# Side-chain replacements in a nanobody against an Actinomyces glutaredoxin domain-containing protein

Target, a glutaredoxin domain-containing protein from Actinomyces: MMGTHDHRTPWLDVYTLPSCPQCEQTLHHIDHIGARHRARPLADHPDAQALAAEHHVSSAPVVVAMSPVGLVAGVWGGHRPDLIRAHLEAFSDVPSVWDETEEAAS

Starting nanobody, numbered sequentially along the chain: QVQLVESGGGLVQAGGSLRLSCAASGNIDSILFMGWYRQTPGSQRELVATIFMPNGDSAGNTNYVDSVKGRFTISGDNAKNTVYLQMSSLKPEDTAVYYCNLIGRDDSTGELYKYWGQGTQVTVSS

Every structure and outcome here came from a prediction model, and no binding was measured.

1. The first candidate carried F33I in the nanobody's CDR1, where Phe33 rested on Ala90 in a target helix. The replacement was predicted to weaken binding and was dropped. Ile33 touched target Ala86 instead, and the nanobody shifted, losing the contact of its Phe52 with target His87 and the salt bridge from its Lys114 to target Glu89. Isoleucine kept the site hydrophobic, so the cost probably came from a change of shape that disturbed neighboring contacts.

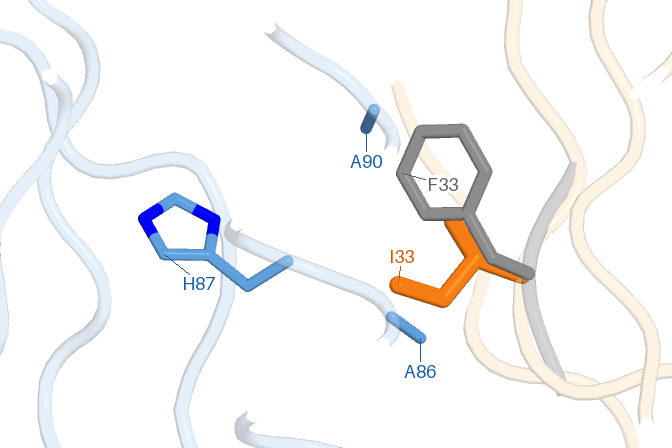
F33I near target Ala86, His87 and Ala90, with the old side chain in gray, the new one in orange and target residues in blue. The close-ups each come from a single predicted structure, whose polar contacts are dashed; some don't hold up in repeat predictions, and the text doesn't count them.

2. G110K placed a lysine in CDR3, where the backbone of Gly110 formed a hydrogen bond with target Arg85. Predicted binding was essentially unchanged, and the starting nanobody remained the best design so far. Lys110 only grazed Arg85, without the hydrogen bond. That bond may have been worth little, and the flexible lysine could presumably keep its positive charge away from the arginine's.

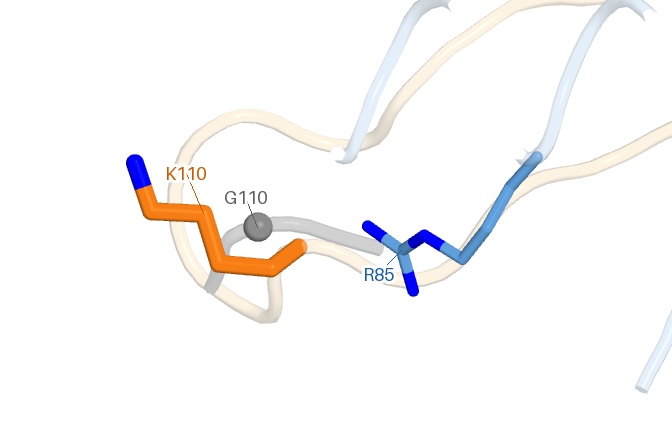
G110K beside target Arg85.

3. In CDR2, P54V replaced a proline that had only brushed target Arg80 and Leu83. By the model, this candidate was more likely to bind, and it became the best design so far. Val54 nestled against target Trp76 and Leu83, and its backbone made a hydrogen bond with Arg80. A compact, branched side chain seemed to suit the hydrophobic patch between the target's strand and helix. Removing the proline ring also freed a backbone NH and may have let the loop settle closer.

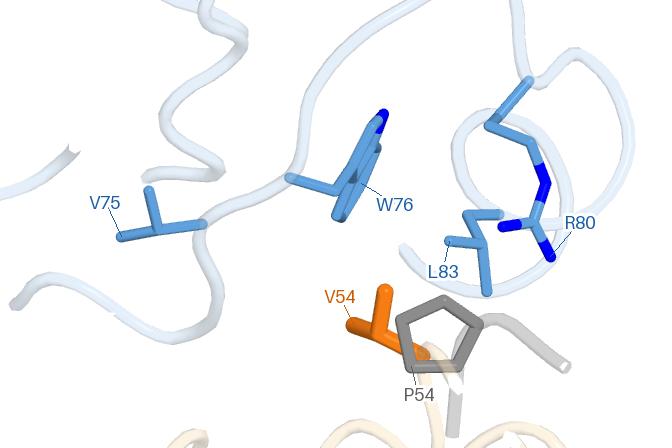
P54V with target Val75, Trp76, Arg80 and Leu83.

4. L32Y changed the CDR1 leucine that lay along Asp82, Leu83 and Ala86 of the target helix. The model predicted much worse binding, and Leu32 was kept. No reliable arrangement of the complex emerged, so there were no new contacts to inspect. Tyrosine's rigid ring and hydroxyl may have needed more room than this close approach to the helix allowed.

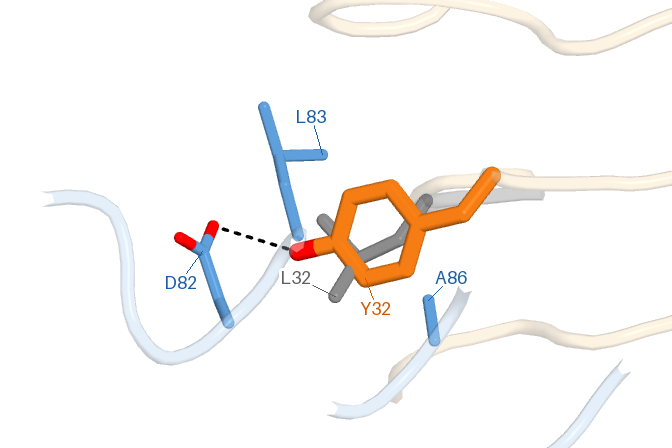
L32Y with target Asp82, Leu83 and Ala86.

5. This candidate combined V54M in CDR2 with G110S in CDR3. Val54 had touched target Trp76 and Leu83 and hydrogen-bonded through its backbone to Arg80, while the backbone of Gly110 bonded to target Arg85. Together the replacements were predicted to diminish binding, and neither was retained. Ser110 preserved the bond to Arg85, but Met54 held only the Trp76 contact, and the nanobody's Tyr37 came away from target Phe91. The long methionine was the likelier cause, although it was not tested alone.

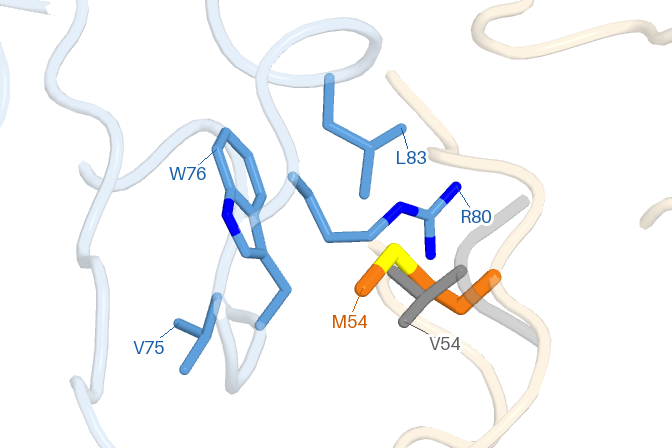
V54M with target Val75, Trp76, Arg80 and Leu83.

6. L32I in CDR1 was paired with T50Y in CDR2. Leu32 had contacted target Asp82, Leu83 and Ala86, and Thr50 had a hydrogen bond to the backbone of target Ala73. The candidate was predicted to bind worse and was set aside. In a shifted pose, Ile32 reached only Ala86, while Tyr50 traded the hydrogen bond for packing against Ala73 and Phe91. Nanobody Arg105 gained packing against target Asp82, but Tyr37 left Phe91, and the hydrogen bonds from Val54 to target Arg80 and from Asn61 to the target Val75 backbone disappeared. The bulky tyrosine may have displaced the nanobody, or isoleucine may have fitted the helix less well than leucine.

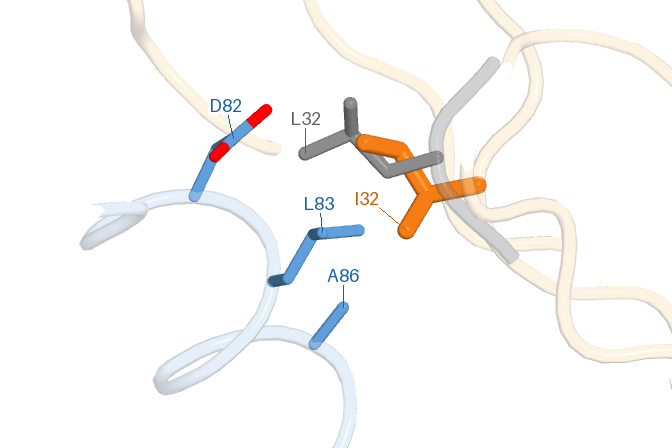
L32I with target Asp82, Leu83 and Ala86.

7. V54L lengthened the CDR2 side chain that sat against target Trp76 and Leu83, at the position whose backbone bonded to Arg80. Weaker binding was predicted, so Val54 stayed. Despite its larger size, Leu54 made only glancing contact with Trp76 and Leu83, and the hydrogen bond was gone. Taken with the proline and methionine results, this suggested that the site favored valine's short, branched shape over extra hydrophobic bulk.

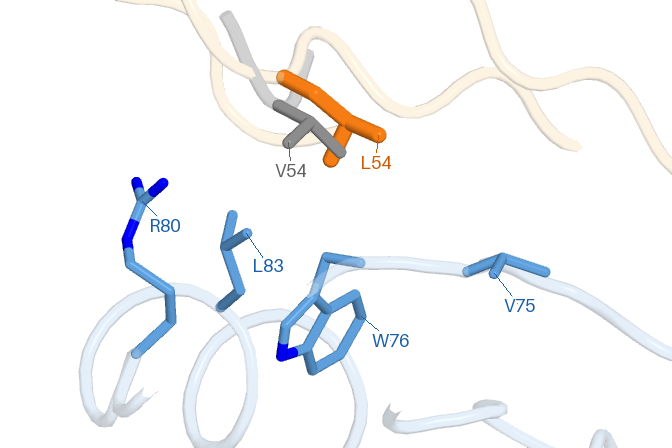
V54L with target Val75, Trp76, Arg80 and Leu83.

8. F33D substituted aspartate for the CDR1 phenylalanine resting on target Ala90. This candidate was far less likely to bind, by the model, and was discarded. The prediction did not settle on a trustworthy pose. A carboxylate is costly to bury against an alanine methyl group, and the nearby acidic residues of the target helix may have added repulsion.

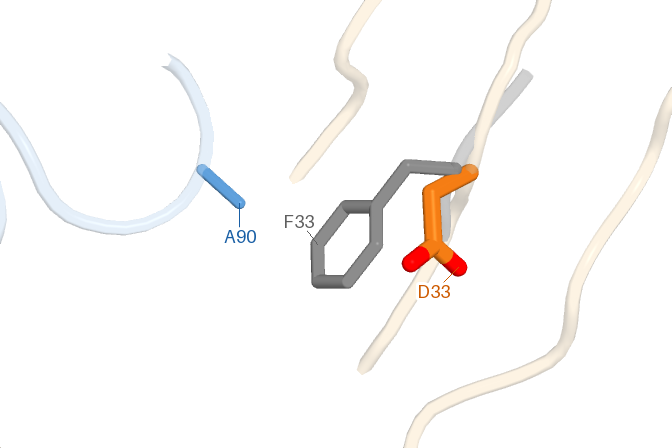
F33D near target Ala90, with the variant laid onto the earlier design's pose.

9. N101I and L112I were made together in CDR3. Asn101 had only skimmed target Ala90, whereas Leu112 leaned on target Arg85 and Ala86. The pair made no appreciable difference to predicted binding and was not carried forward. Ile101 stayed at the fringe of Ala90, and Ile112 kept the Arg85 contact but not the one with Ala86. Either leucine or isoleucine could apparently cover the hydrocarbon part of the arginine side chain, and position 101 gained nothing evident from becoming hydrophobic.

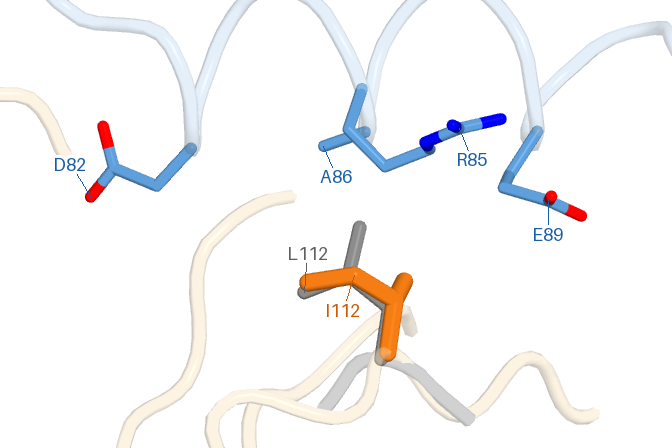
L112I with target Asp82, Arg85, Ala86 and Glu89.

10. The next candidate had L32F in CDR1 and N101D in CDR3. Leu32 had been seated on target Asp82, Leu83 and Ala86, and Asn101 had been in marginal contact with Ala90. The replacements were predicted to weaken binding sharply, and both were dropped. The model could not place the nanobody with confidence. The resemblance to L32Y suggested that an aromatic ring fitted poorly at position 32, though the new negative charge at 101 could also have contributed.

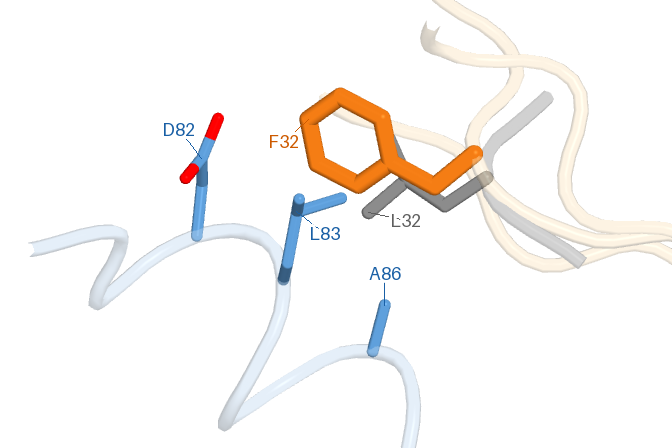
L32F with target Asp82, Leu83 and Ala86.

11. F52T in CDR2 accompanied K114N in CDR3. Phe52 had spanned the target's strand (Ala73, Gly74 and Trp76) and helix (Ala86 and His87). Lys114 had lain against target Glu89, forming a salt bridge with its side chain and hydrogen bonds with its backbone and with Ser92. Predicted binding fell steeply, leaving the best design so far unchanged. No dependable complex was obtained. Threonine probably covered too little of the hydrophobic surface, and asparagine lacked lysine's reach and charge, but their effects could not be separated.

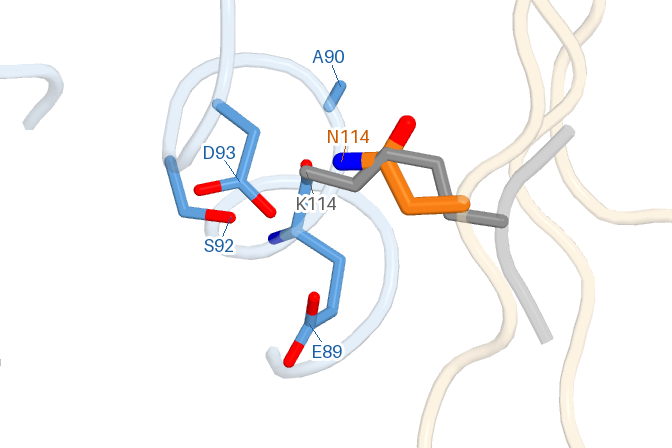
K114N near target Glu89, Ala90, Ser92 and Asp93, with the variant laid onto the earlier design's pose.

12. F33V, F52L and G104I altered CDR1, CDR2 and CDR3, respectively. Phe33 had touched target Ala90, Phe52 had covered target Ala73, Gly74, Trp76, Ala86 and His87, and Gly104 had no consistent partner. The combination was predicted to boost binding, and all three replacements entered the best design so far. The nanobody repositioned, with Val33 against both Ala86 and Ala90, Leu52 against Trp76 and Leu83, and Ile104 still making no lasting contact. Its Asn55 gained a hydrogen bond to target Arg80 as Val54 lost its own, while Leu32 left target Leu83 and Tyr37 left target Phe91. Exchanging both rings for smaller aliphatic groups may have allowed a snugger fit, but this candidate could not assign credit to any one replacement.

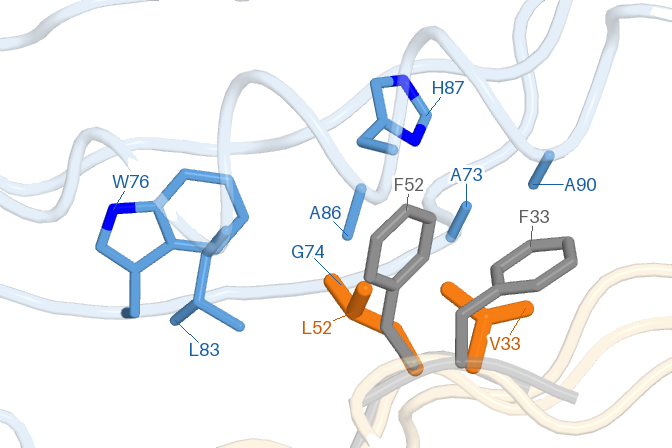
F52L and F33V with target Ala73, Gly74, Trp76, Leu83, Ala86, His87 and Ala90, with the earlier nanobody laid onto the variant's pose.

13. M53V and S58Y both fell in CDR2, where Met53 just reached target Leu83 and Ser58 had no persistent contact with the target. The model predicted stronger binding, making this candidate the best design so far. Val53 still only grazed Leu83, Tyr58 found no steady partner, and Leu52 lost its contact with Leu83. The contacts did not explain the gain. An effect on the loop's own shape was possible.

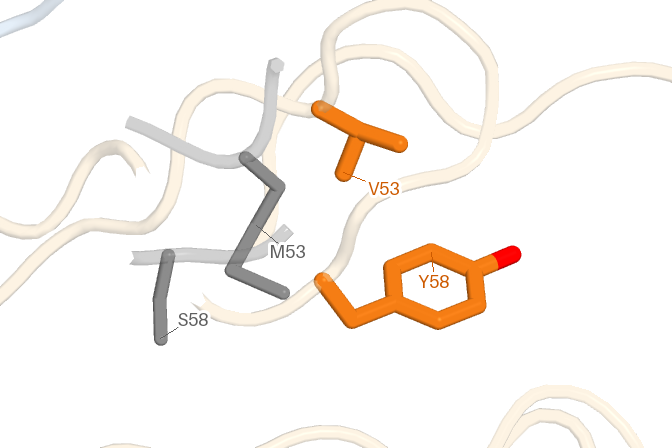
M53V and S58Y, with no target residue close enough to be drawn.

14. V33L in CDR1 was combined with V53G in CDR2. Val33 had fitted against target Ala86 and Ala90, and Val53 had lightly touched target Leu83. The candidate was predicted to bind far worse, so both valines were kept. The pose moved, leaving Leu33 on Ala86 alone and Gly53 without a stable contact. Nanobody Leu47 slid from target Phe91 to Ala73, and new hydrogen bonds linked Thr50 to the target Ala73 backbone and the Thr62 backbone to target His55. However, Tyr37 lost its bond to the target Ala90 backbone, and Val54 left target Trp76. Leucine may have pushed the nanobody out of register, glycine may have loosened CDR2, or both.

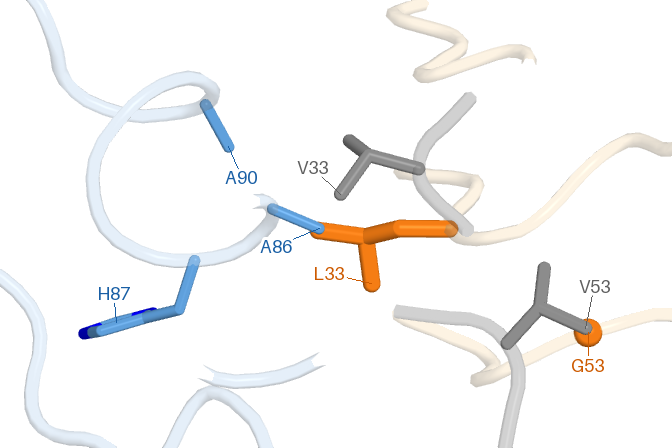
V33L and V53G with target Ala86, His87 and Ala90.

15. L52F restored the original CDR2 phenylalanine in place of a leucine that lay against target Trp76. This single replacement was predicted to diminish binding greatly and was not kept. Phe52 contacted target Ala73, Gly74 and His87 but missed Trp76. Touching more residues was therefore no guarantee of a better prediction. In this background leucine was clearly preferred, probably because it met the tryptophan in a space that no longer suited a ring.

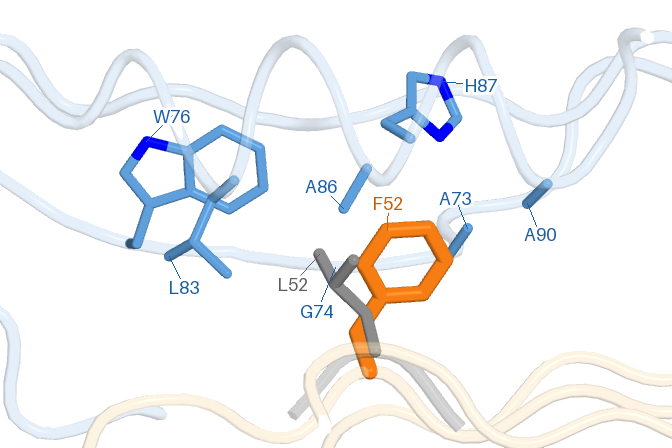
L52F with target Ala73, Gly74, Trp76, Leu83, Ala86, His87 and Ala90.

16. V33W in CDR1 and I103F in CDR3 introduced aromatic side chains facing the target helix. Val33 had contacted target Ala86 and Ala90, and Ile103 had contacted both of these and Glu89. By the model, the candidate was much less likely to bind, and it was dropped. Trp33 kept only Ala90, while Phe103 kept Ala86 and Glu89. As the nanobody shifted, its Val54 separated from target Trp76 and its Leu112 from target Ala86. The rings probably crowded a helix face whose small alanines invited a close approach, though neither was tested alone.

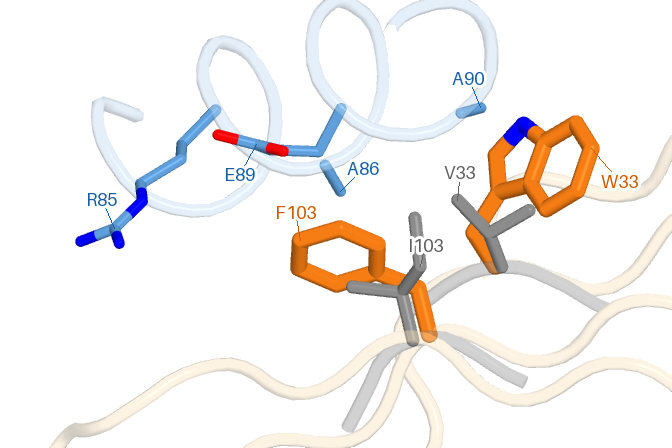
I103F and V33W with target Arg85, Ala86, Glu89 and Ala90.

The best design overall was candidate 13, carrying F33V, F52L, M53V, P54V, S58Y and G104I. It was predicted to bind far better than the starting nanobody, and its interface was modelled with confidence.

Final sequence: QVQLVESGGGLVQAGGSLRLSCAASGNIDSILVMGWYRQTPGSQRELVATILVVNGDYAGNTNYVDSVKGRFTISGDNAKNTVYLQMSSLKPEDTAVYYCNLIIRDDSTGELYKYWGQGTQVTVSS

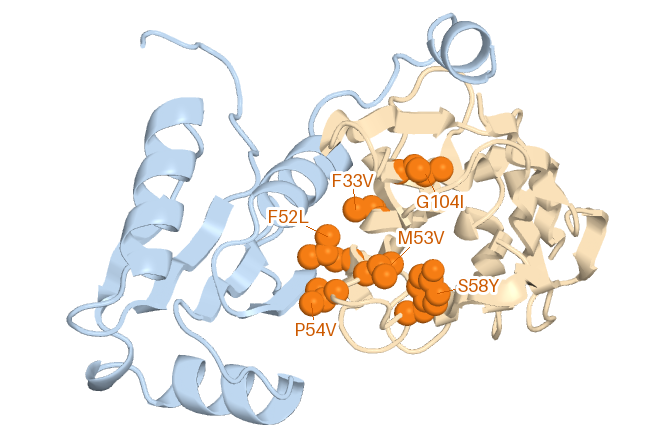
The whole final complex, with the target in pale blue, the nanobody in pale orange and the side chains that differ from the start as orange spheres.

Against this target, the predictions favored modestly sized aliphatic side chains at the center of the interface. Nanobody Leu32, Val33, Ile103 and Leu112 covered the target helix around Ala86 and Ala90, while Leu52 and Val54 met target Trp76, with Val54 also reaching Leu83. Single replacements directly supported Val54 and, in the final background, Leu52. Val33, Val53, Tyr58 and Ile104 were favored only as parts of combinations.

The favored design surrounded this core with polar contacts, most of them not tested individually. Nanobody Arg105 formed a salt bridge with target Asp82, despite lying near the like-charged Arg80. Hydrogen bonds joined nanobody Asn55 to target Arg80 and the backbones of nanobody Gly60 and Gly110 to target His55 and Arg85, respectively. Nanobody Tyr37, Asn61 and Lys114 bonded to the target backbone at Ala90, Val75 and Glu89, in that order. Framework Leu47 and Trp116 added hydrophobic contacts with target Phe91 and Pro95.

The predictions argued against aromatic rings at nanobody position 32, aspartate at 33, side chains longer than valine at 54, and a return to phenylalanine at 52. Candidates with isoleucine, leucine or tryptophan at 33 also fared worse, the last two alongside other replacements. Overall, the model favored a close match of shape to the target's helix and Trp76 over added hydrophobic bulk.